Mutating a minibinder against ribosomal protein uL5

The target was large ribosomal subunit protein uL5 from Candidatus Peregrinibacteria, possibly a single domain of it: MKKYESLHDRLRGPIAEALKKELKVTNIHALPRIEKVTVNVGINRSKMDSKESHEYVAQCLSKITGQKAVLTHSRKAISNFKIREGLVVGAVVTLHGRRMEEFLDRFLSYILPRIRDFRGVTPKLDGHGNYAIGLKDHSIFPEVPAPEANKIFGVQVQITTNAKADEPAFALLKHMGVPFRLARAAKTSSSKS

The starting design was a minibinder of 63 residues: GKEEIRRLEEEKSELVRFMLQFQFMIEISEDEEDLKFYREQLKGARKEFKEVMRQLKEAYANN

Structure prediction before any mutation:
Amino acid sequence: MKKYESLHDRLRGPIAEALKKELKVTNIHALPRIEKVTVNVGINRSKMDSKESHEYVAQCLSKITGQKAVLTHSRKAISNFKIREGLVVGAVVTLHGRRMEEFLDRFLSYILPRIRDFRGVTPKLDGHGNYAIGLKDHSIFPEVPAPEANKIFGVQVQITTNAKADEPAFALLKHMGVPFRLARAAKTSSSKS
Amino acid sequence: GKEEIRRLEEEKSELVRFMLQFQFMIEISEDEEDLKFYREQLKGARKEFKEVMRQLKEAYANN
Repeated sequence: MKKYESLHDRLRGPIAEALKKELKVTNIHALPRIEKVTVNVGINRSKMDSKESHEYVAQCLSKITGQKAVLTHSRKAISNFKIREGLVVGAVVTLHGRRMEEFLDRFLSYILPRIRDFRGVTPKLDGHGNYAIGLKDHSIFPEVPAPEANKIFGVQVQITTNAKADEPAFALLKHMGVPFRLARAAKTSSSKS
Repeated sequence: GKEEIRRLEEEKSELVRFMLQFQFMIEISEDEEDLKFYREQLKGARKEFKEVMRQLKEAYANN
């Protein structure tokens, strides 16, 4: 029995076939695809407002993704008295191509299942075919340096698709193995009281 | 032109990222000053996003 091991191969084989059937599309070029994955960290200003903390966050994100992270800065709109423009607010890595697919493969098959009491993720996209998953504790990723208790931070994984609507994007994400939390109760009528 | 649309689309993408980031930070933050900061950031990003969308609509209509 031949087995598709990587997400890369599955996207071009069994996932593509399943999408053709579900979306009733014959042209493979009309199928939804992942354009990029953005791994994003917001910095907790009350706990992590030092240069060393910012570097730690960036280092962790770089190890998590295998690509050098870039610090992000606040936008100008917060320019009131005590808050200076250009404050570090987080770190980001944007992944494309093979590196993106390898990260997603690992994220979906290894990282998410490690979440304690994990019940799936909310099946709500942004209306434009994009999806984000937030993790409260970056240490779920085994690559990171051991954190001190006050250096735990959240990580958000944003998946951008080329779909213009949520339905085709949802189908793609479902077949990729995103563990959506599905509502089942409304269809159950086992008691007709 | 086409270059203007591409630049605006990149700005849109960055603003979406920021809005998602700030929304997430609001959900997980417990400190009131952090919450105030992220809520202000989100409000500003939403305002900028509306303006970028307006400019994109105009740019597409002109091309």

The target's site combined strand residues, including Thr38, Asn40, Val89, Ala132, Gln156 and Gln158, with loops carrying Ser46, Arg75 and His128. The binder's first helix lay across the strands and reached the target's Arg75, while its second helix mainly met the loops. Every structure and outcome here was computed, and none was measured.

Step 1 made one change to the starting design, Q21H in the first helix. The predicted effect was a tighter hold on the target. The binder's Gln21 had rested against the target's Asn40 and Gly42 and hydrogen bonded to the backbone of Val89. Histidine gave up Gly42 but kept that bond, added one to Asn40, and packed against both Asn40 and Val89. A flat ring with polar nitrogens can pack and hydrogen bond at once, which probably suited this partly polar surface. Elsewhere, the binder's Phe18 gained contact with the target's Ser74, and its Glu48 stopped packing against Arg75. Q21H was carried forward.

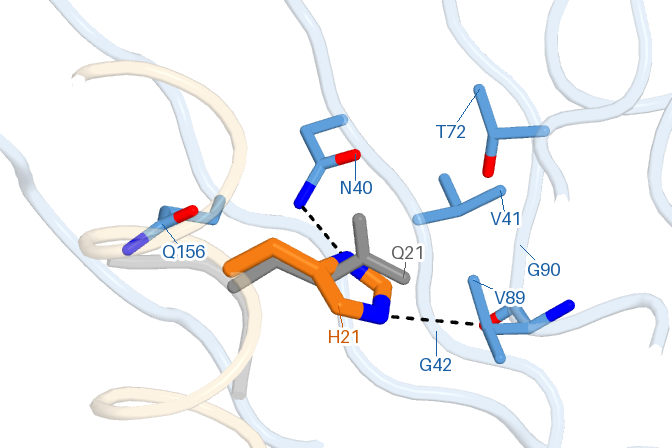
Q21H, with the old side chain in gray, the new one in orange, and target residues including Asn40, Gly42 and Val89 in blue. In every panel, a dashed line is a polar contact in that particular model; the discussion ignores those that don't recur across predictions.

In step 2, once F24V and M25Y were in the first helix, predicted affinity was much lower. The binder's Phe24 had covered the target's Gly134, Leu135 and Gly154 to Gln156, and Met25 had lain against Gly42. The variant could not be placed with confidence, so its contacts were unknown. Glycines leave room for a ring to lie close to a strand, and valine may have been too short to fill it, though tyrosine could also have crowded Gly42. Neither mutation was kept.

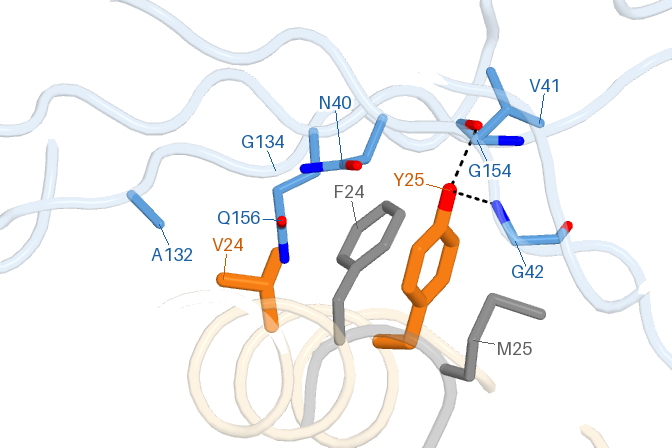
F24V and M25Y, with target residues including Gly42, Gly134, Gly154 and Gln156.

Step 3 brought V16I and L20F, also in the first helix, and I'd call the pair a predicted winner for binding. The binder's Leu20 had packed against the target's Ala132 and Gln158, with a backbone hydrogen bond to Gln156. Phenylalanine preserved these and spread onto Asp126, Asn130 and Tyr131. Ile16 only grazed Asp126 and Asn130, as valine had. The broader ring was the likelier source of the gain, although the two were not tested apart. Both entered the running best.

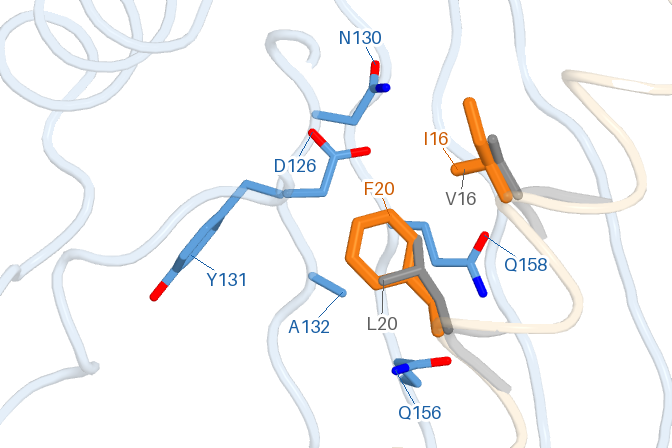
L20F and V16I, with target residues including Asp126, Asn130, Tyr131, Ala132 and Gln158.

In step 4, Q41E in the second helix left the modelled interaction essentially undisturbed. The binder's Gln41 had only brushed the target's Ser74 and Arg75, and glutamate brushed these and Lys76. An acid beside basic residues might look attractive, but no salt bridge formed. New contacts elsewhere, from the binder's Phe18 to the target's His73 and from Met25 and Asp34 to the target's Asn44, brought no net benefit. Gln41 stayed.

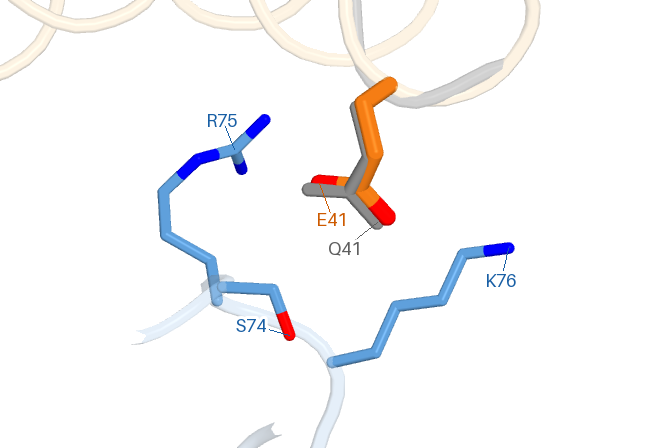
Q41E, with the target's Ser74, Arg75 and Lys76.

Step 5 combined E11D and D34H, and this variant of the running best was predicted to be a much weaker binder. Position 11, in the first helix, made only glancing contact with the target's Arg75 with either acid. In the second helix, Asp34 had hydrogen bonded to the target's Ser46, whereas histidine merely skimmed Asn44 and Ser46. The binder's Phe37 also came off the target's Val89. Losing a short hydrogen bond acceptor may have unsettled the second helix, but E11D could not be ruled out. Both were dropped.

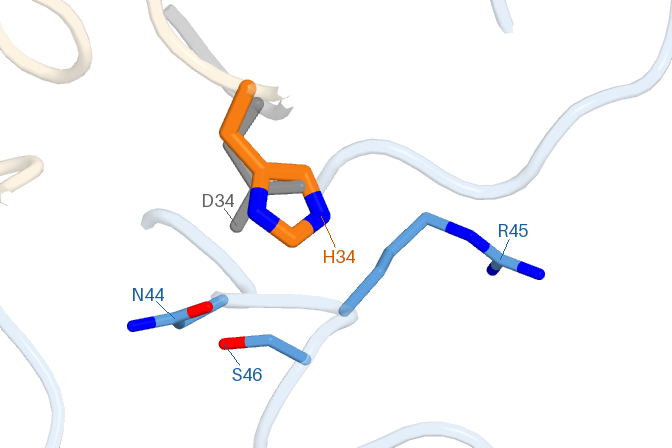
D34H, with the target's Asn44, Arg45 and Ser46.

The changes in step 6 were E14L and M25K, both in the first helix. The predicted effect was a far looser hold. The binder's Glu14 had had no consistent partner on the target, while Met25 had packed against the target's Gly42. No reliable placement emerged for the variant. Lysine may have brought a charge where an uncharged chain had fitted, but the contacts could not settle which mutation was responsible. The running best stood.

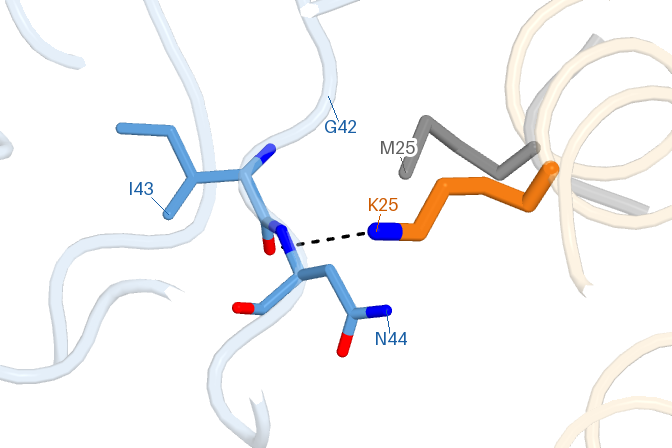
M25K, with the target's Gly42, Ile43 and Asn44.

In step 7, with F20L and F49W in the sequence, computed affinity was much lower. Returning the binder's position 20 to leucine retained the backbone bond to the target's Gln156 and the packing on Gln158, but surrendered Asp126, Asn130, Tyr131 and Ala132. In the second helix, Phe49 had packed against the target's His128, which the larger tryptophan hardly reached. Both positions lost packing, so either could have contributed. Both phenylalanines stayed.

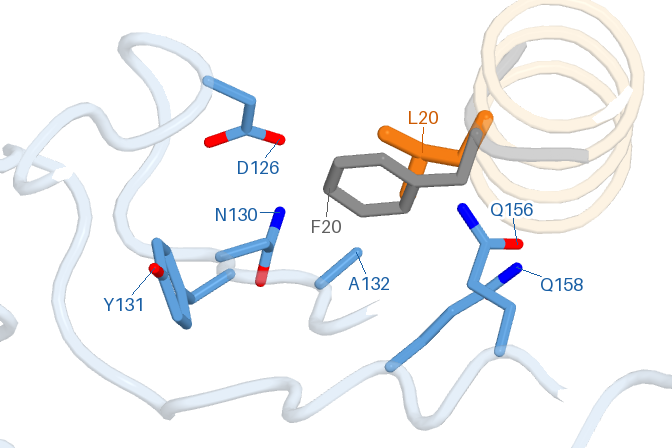
F20L, with target residues including Asp126, Asn130, Tyr131, Ala132 and Gln158.

Step 8 tested F20S, which I'd call a heavy loser for predicted binding. Serine kept the backbone bond to the target's Gln156 and added another hydrogen bond to it, but all the ring's packing disappeared. This mutation came alone, so it showed that the binder's Phe20 mattered in the model. Together with the leucine results, it suggested that broad coverage was worth more here than an extra polar contact. Serine was rejected.

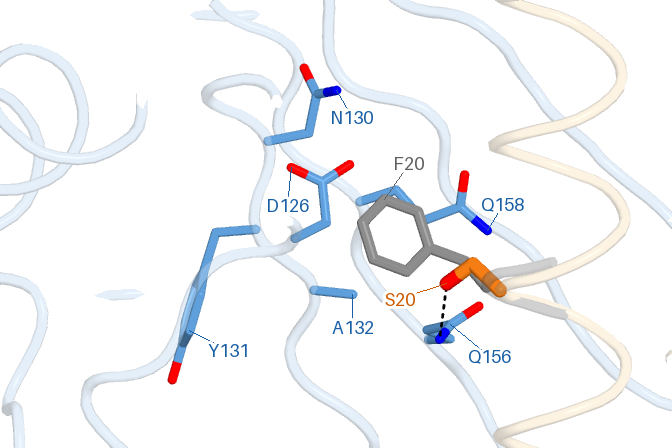
F20S, with target residues including Asn130, Ala132, Gln156 and Gln158.

In step 9, the predicted interaction was about the same after G44D. Neither glycine nor aspartate at this position of the binder's second helix had a lasting contact with the target, so the new charge apparently had little to act on. Gly44 remained.

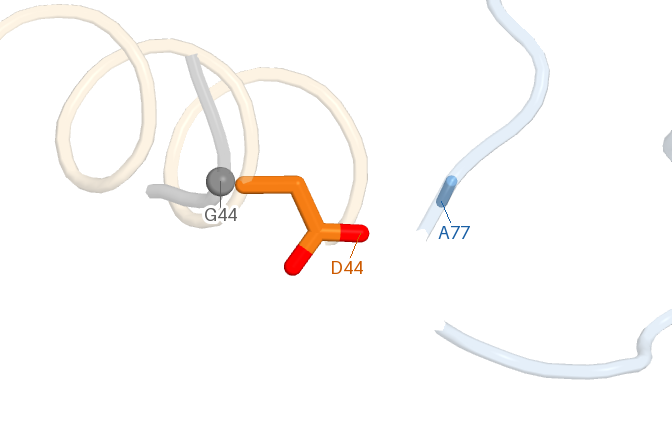
G44D, with the target's Ala77.

Step 10 introduced R17F and F18Y in the first helix, giving a variant predicted to bind more strongly than the running best. The binder's Arg17 had packed only against the target's Thr38, whereas phenylalanine also covered Asn40, Thr72, Val92 and Gln158. Phe18 had rested on the target's Ser74 and Arg75. Tyrosine left Ser74, stayed on Arg75 and hydrogen bonded to the backbone of His73, presumably through its hydroxyl. The binder's His21 lost its packing against the target's Asn40. Wider coverage of the strands and the new bond were both plausible contributors, and both mutations were carried forward.

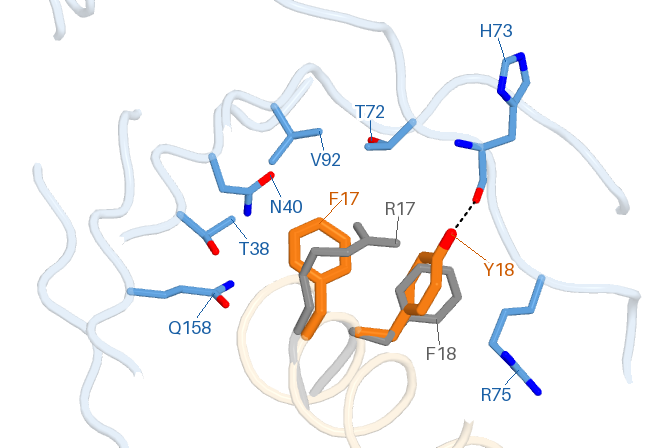
R17F and F18Y, with target residues including Thr38, Asn40, His73, Arg75 and Val92.

The change in step 11 was E48Q, in the second helix. The predicted hold was neither appreciably tighter nor looser. The binder's Glu48 had formed a salt bridge with the target's Arg75. Glutamine instead hydrogen bonded to the backbone of Ala77 and packed against Ala77 and Ile78. Either these contacts compensated or the bridge had been worth little. Glu48 was retained.

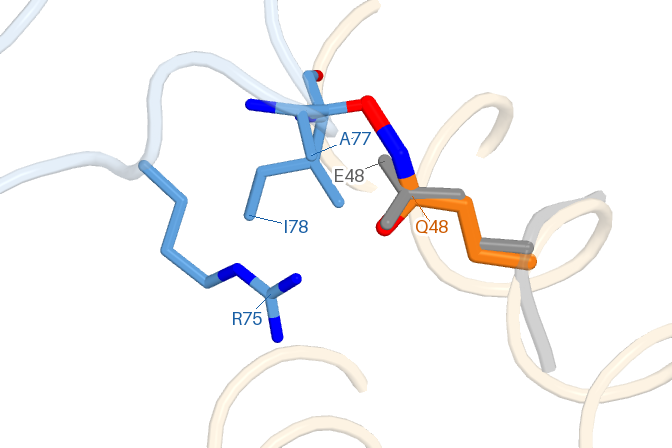
E48Q, with the target's Arg75, Ala77 and Ile78.

In step 12, once Y18E and F24K were in place, expected affinity fell sharply. The binder's Tyr18 had engaged the target's His73 and Arg75, and Phe24 had covered Gly134 and Gly154 to Gln156. The variant had no trustworthy bound arrangement. Flexible charged chains were probably poor substitutes for flat rings, even with Arg75 available as a partner for glutamate, but their shares of the loss were unknown. Neither was adopted.

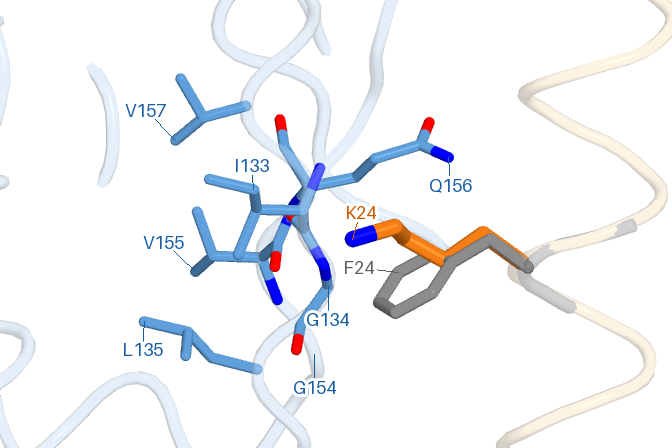
F24K, with the variant laid onto the earlier design's pose and target residues including Gly134, Gly154, Val155 and Gln156.

Step 13 paired Y18N with M53I, and I'd call this a large predicted loss for binding. Asparagine held none of Tyr18's contacts with the target's His73 and Arg75. Position 53, in the second helix, stayed at the fringe of the target's His128. The binder's Phe17 gained a backbone bond to the target's Gln158 but left Thr72, while His21 lost its bond to the target's Val89 and Phe22 its packing there. Removing the ring may have let the first helix shift, although Y18N was not tested alone. Both were discarded.

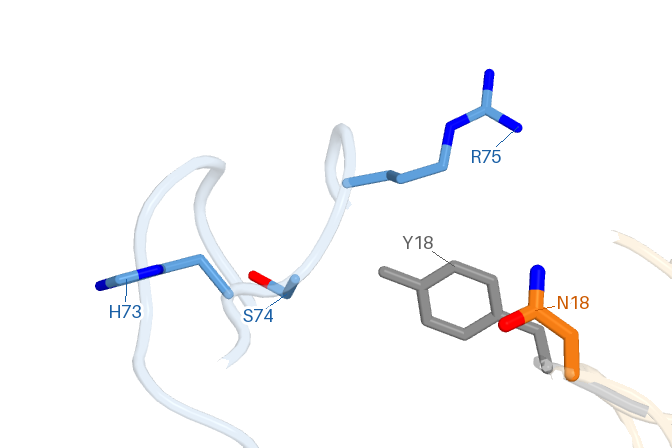
Y18N, with the target's His73, Ser74 and Arg75.

In step 14, E48R left the computed interaction largely undisturbed. The binder's arginine lost the salt bridge to the target's Arg75 and found no stable replacement. Since glutamate, glutamine and arginine all fared alike, that bridge was probably dispensable. Glu48 again stayed.

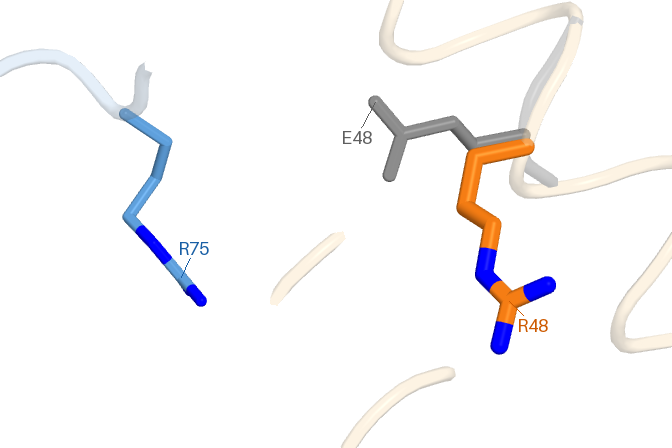
E48R, with the target's Arg75.

Step 15 put D34L and G44W in the second helix, and the variant was predicted to bind far more weakly than the running best. Leucine traded Asp34's hydrogen bond to the target's Ser46 for packing against Asn44. Gly44 had just grazed the target's Ile78, whereas tryptophan pressed against Arg75 and Lys76. Meanwhile the binder's His21 and Phe22 both lost the target's Val89. The added bulk or the missing bond may have displaced the binder, so that new peripheral contacts cost central ones. Neither mutation was kept.

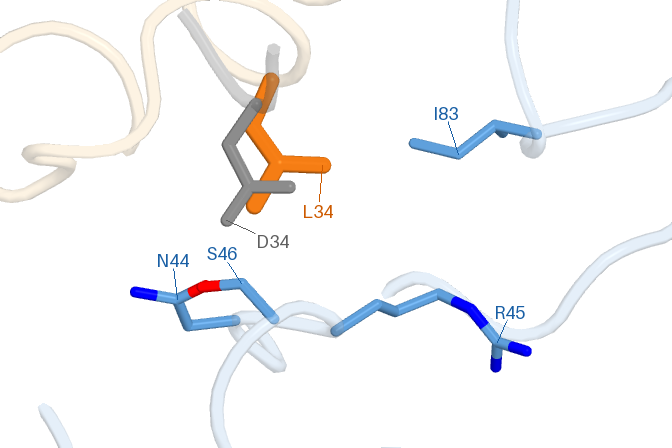
D34L, with the target's Asn44, Arg45, Ser46 and Ile83.

The overall best came from step 10 and carried V16I, R17F, F18Y, L20F and Q21H. It had a confidently modelled interface and was predicted to bind far better than the start: GKEEIRRLEEEKSELIFYMFHFQFMIEISEDEEDLKFYREQLKGARKEFKEVMRQLKEAYANN

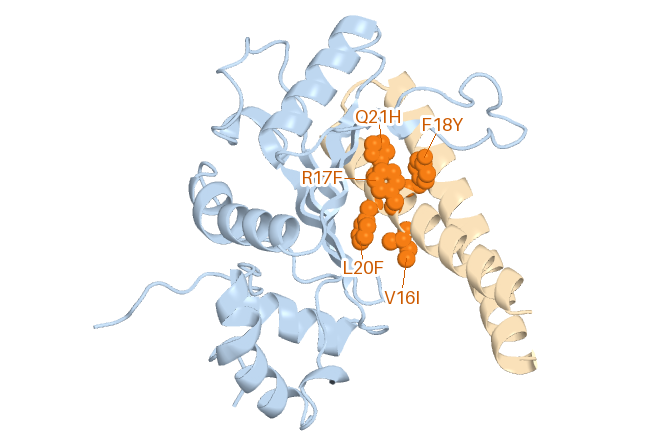
The whole final complex, with the target in pale blue, the binder in pale orange, and side chains that differ from the start as orange spheres.

For this target, the predictions favored a first helix presenting flat rings. The clearest cases were the binder's Phe20, over the target's Asn130 to Ala132, and His21, hydrogen bonded to the target's Asn40 and Val89. Support from paired mutations pointed to Phe17 over the target's Thr38 and Val92, Tyr18 between the target's His73 and Arg75, and Phe24 over the target's Gly134 and Gly154. It also favored keeping Met25 against the target's Gly42, Asp34 bonded to Ser46 and Phe49 against His128.

The predictions argued against smaller or charged replacements for the rings at binder positions 18, 20 and 24, and against mutations that pulled His21 and Phe22 off the target's Val89. Adding an acid at binder position 41 or 44, or changing the charge at 48, made little predicted difference.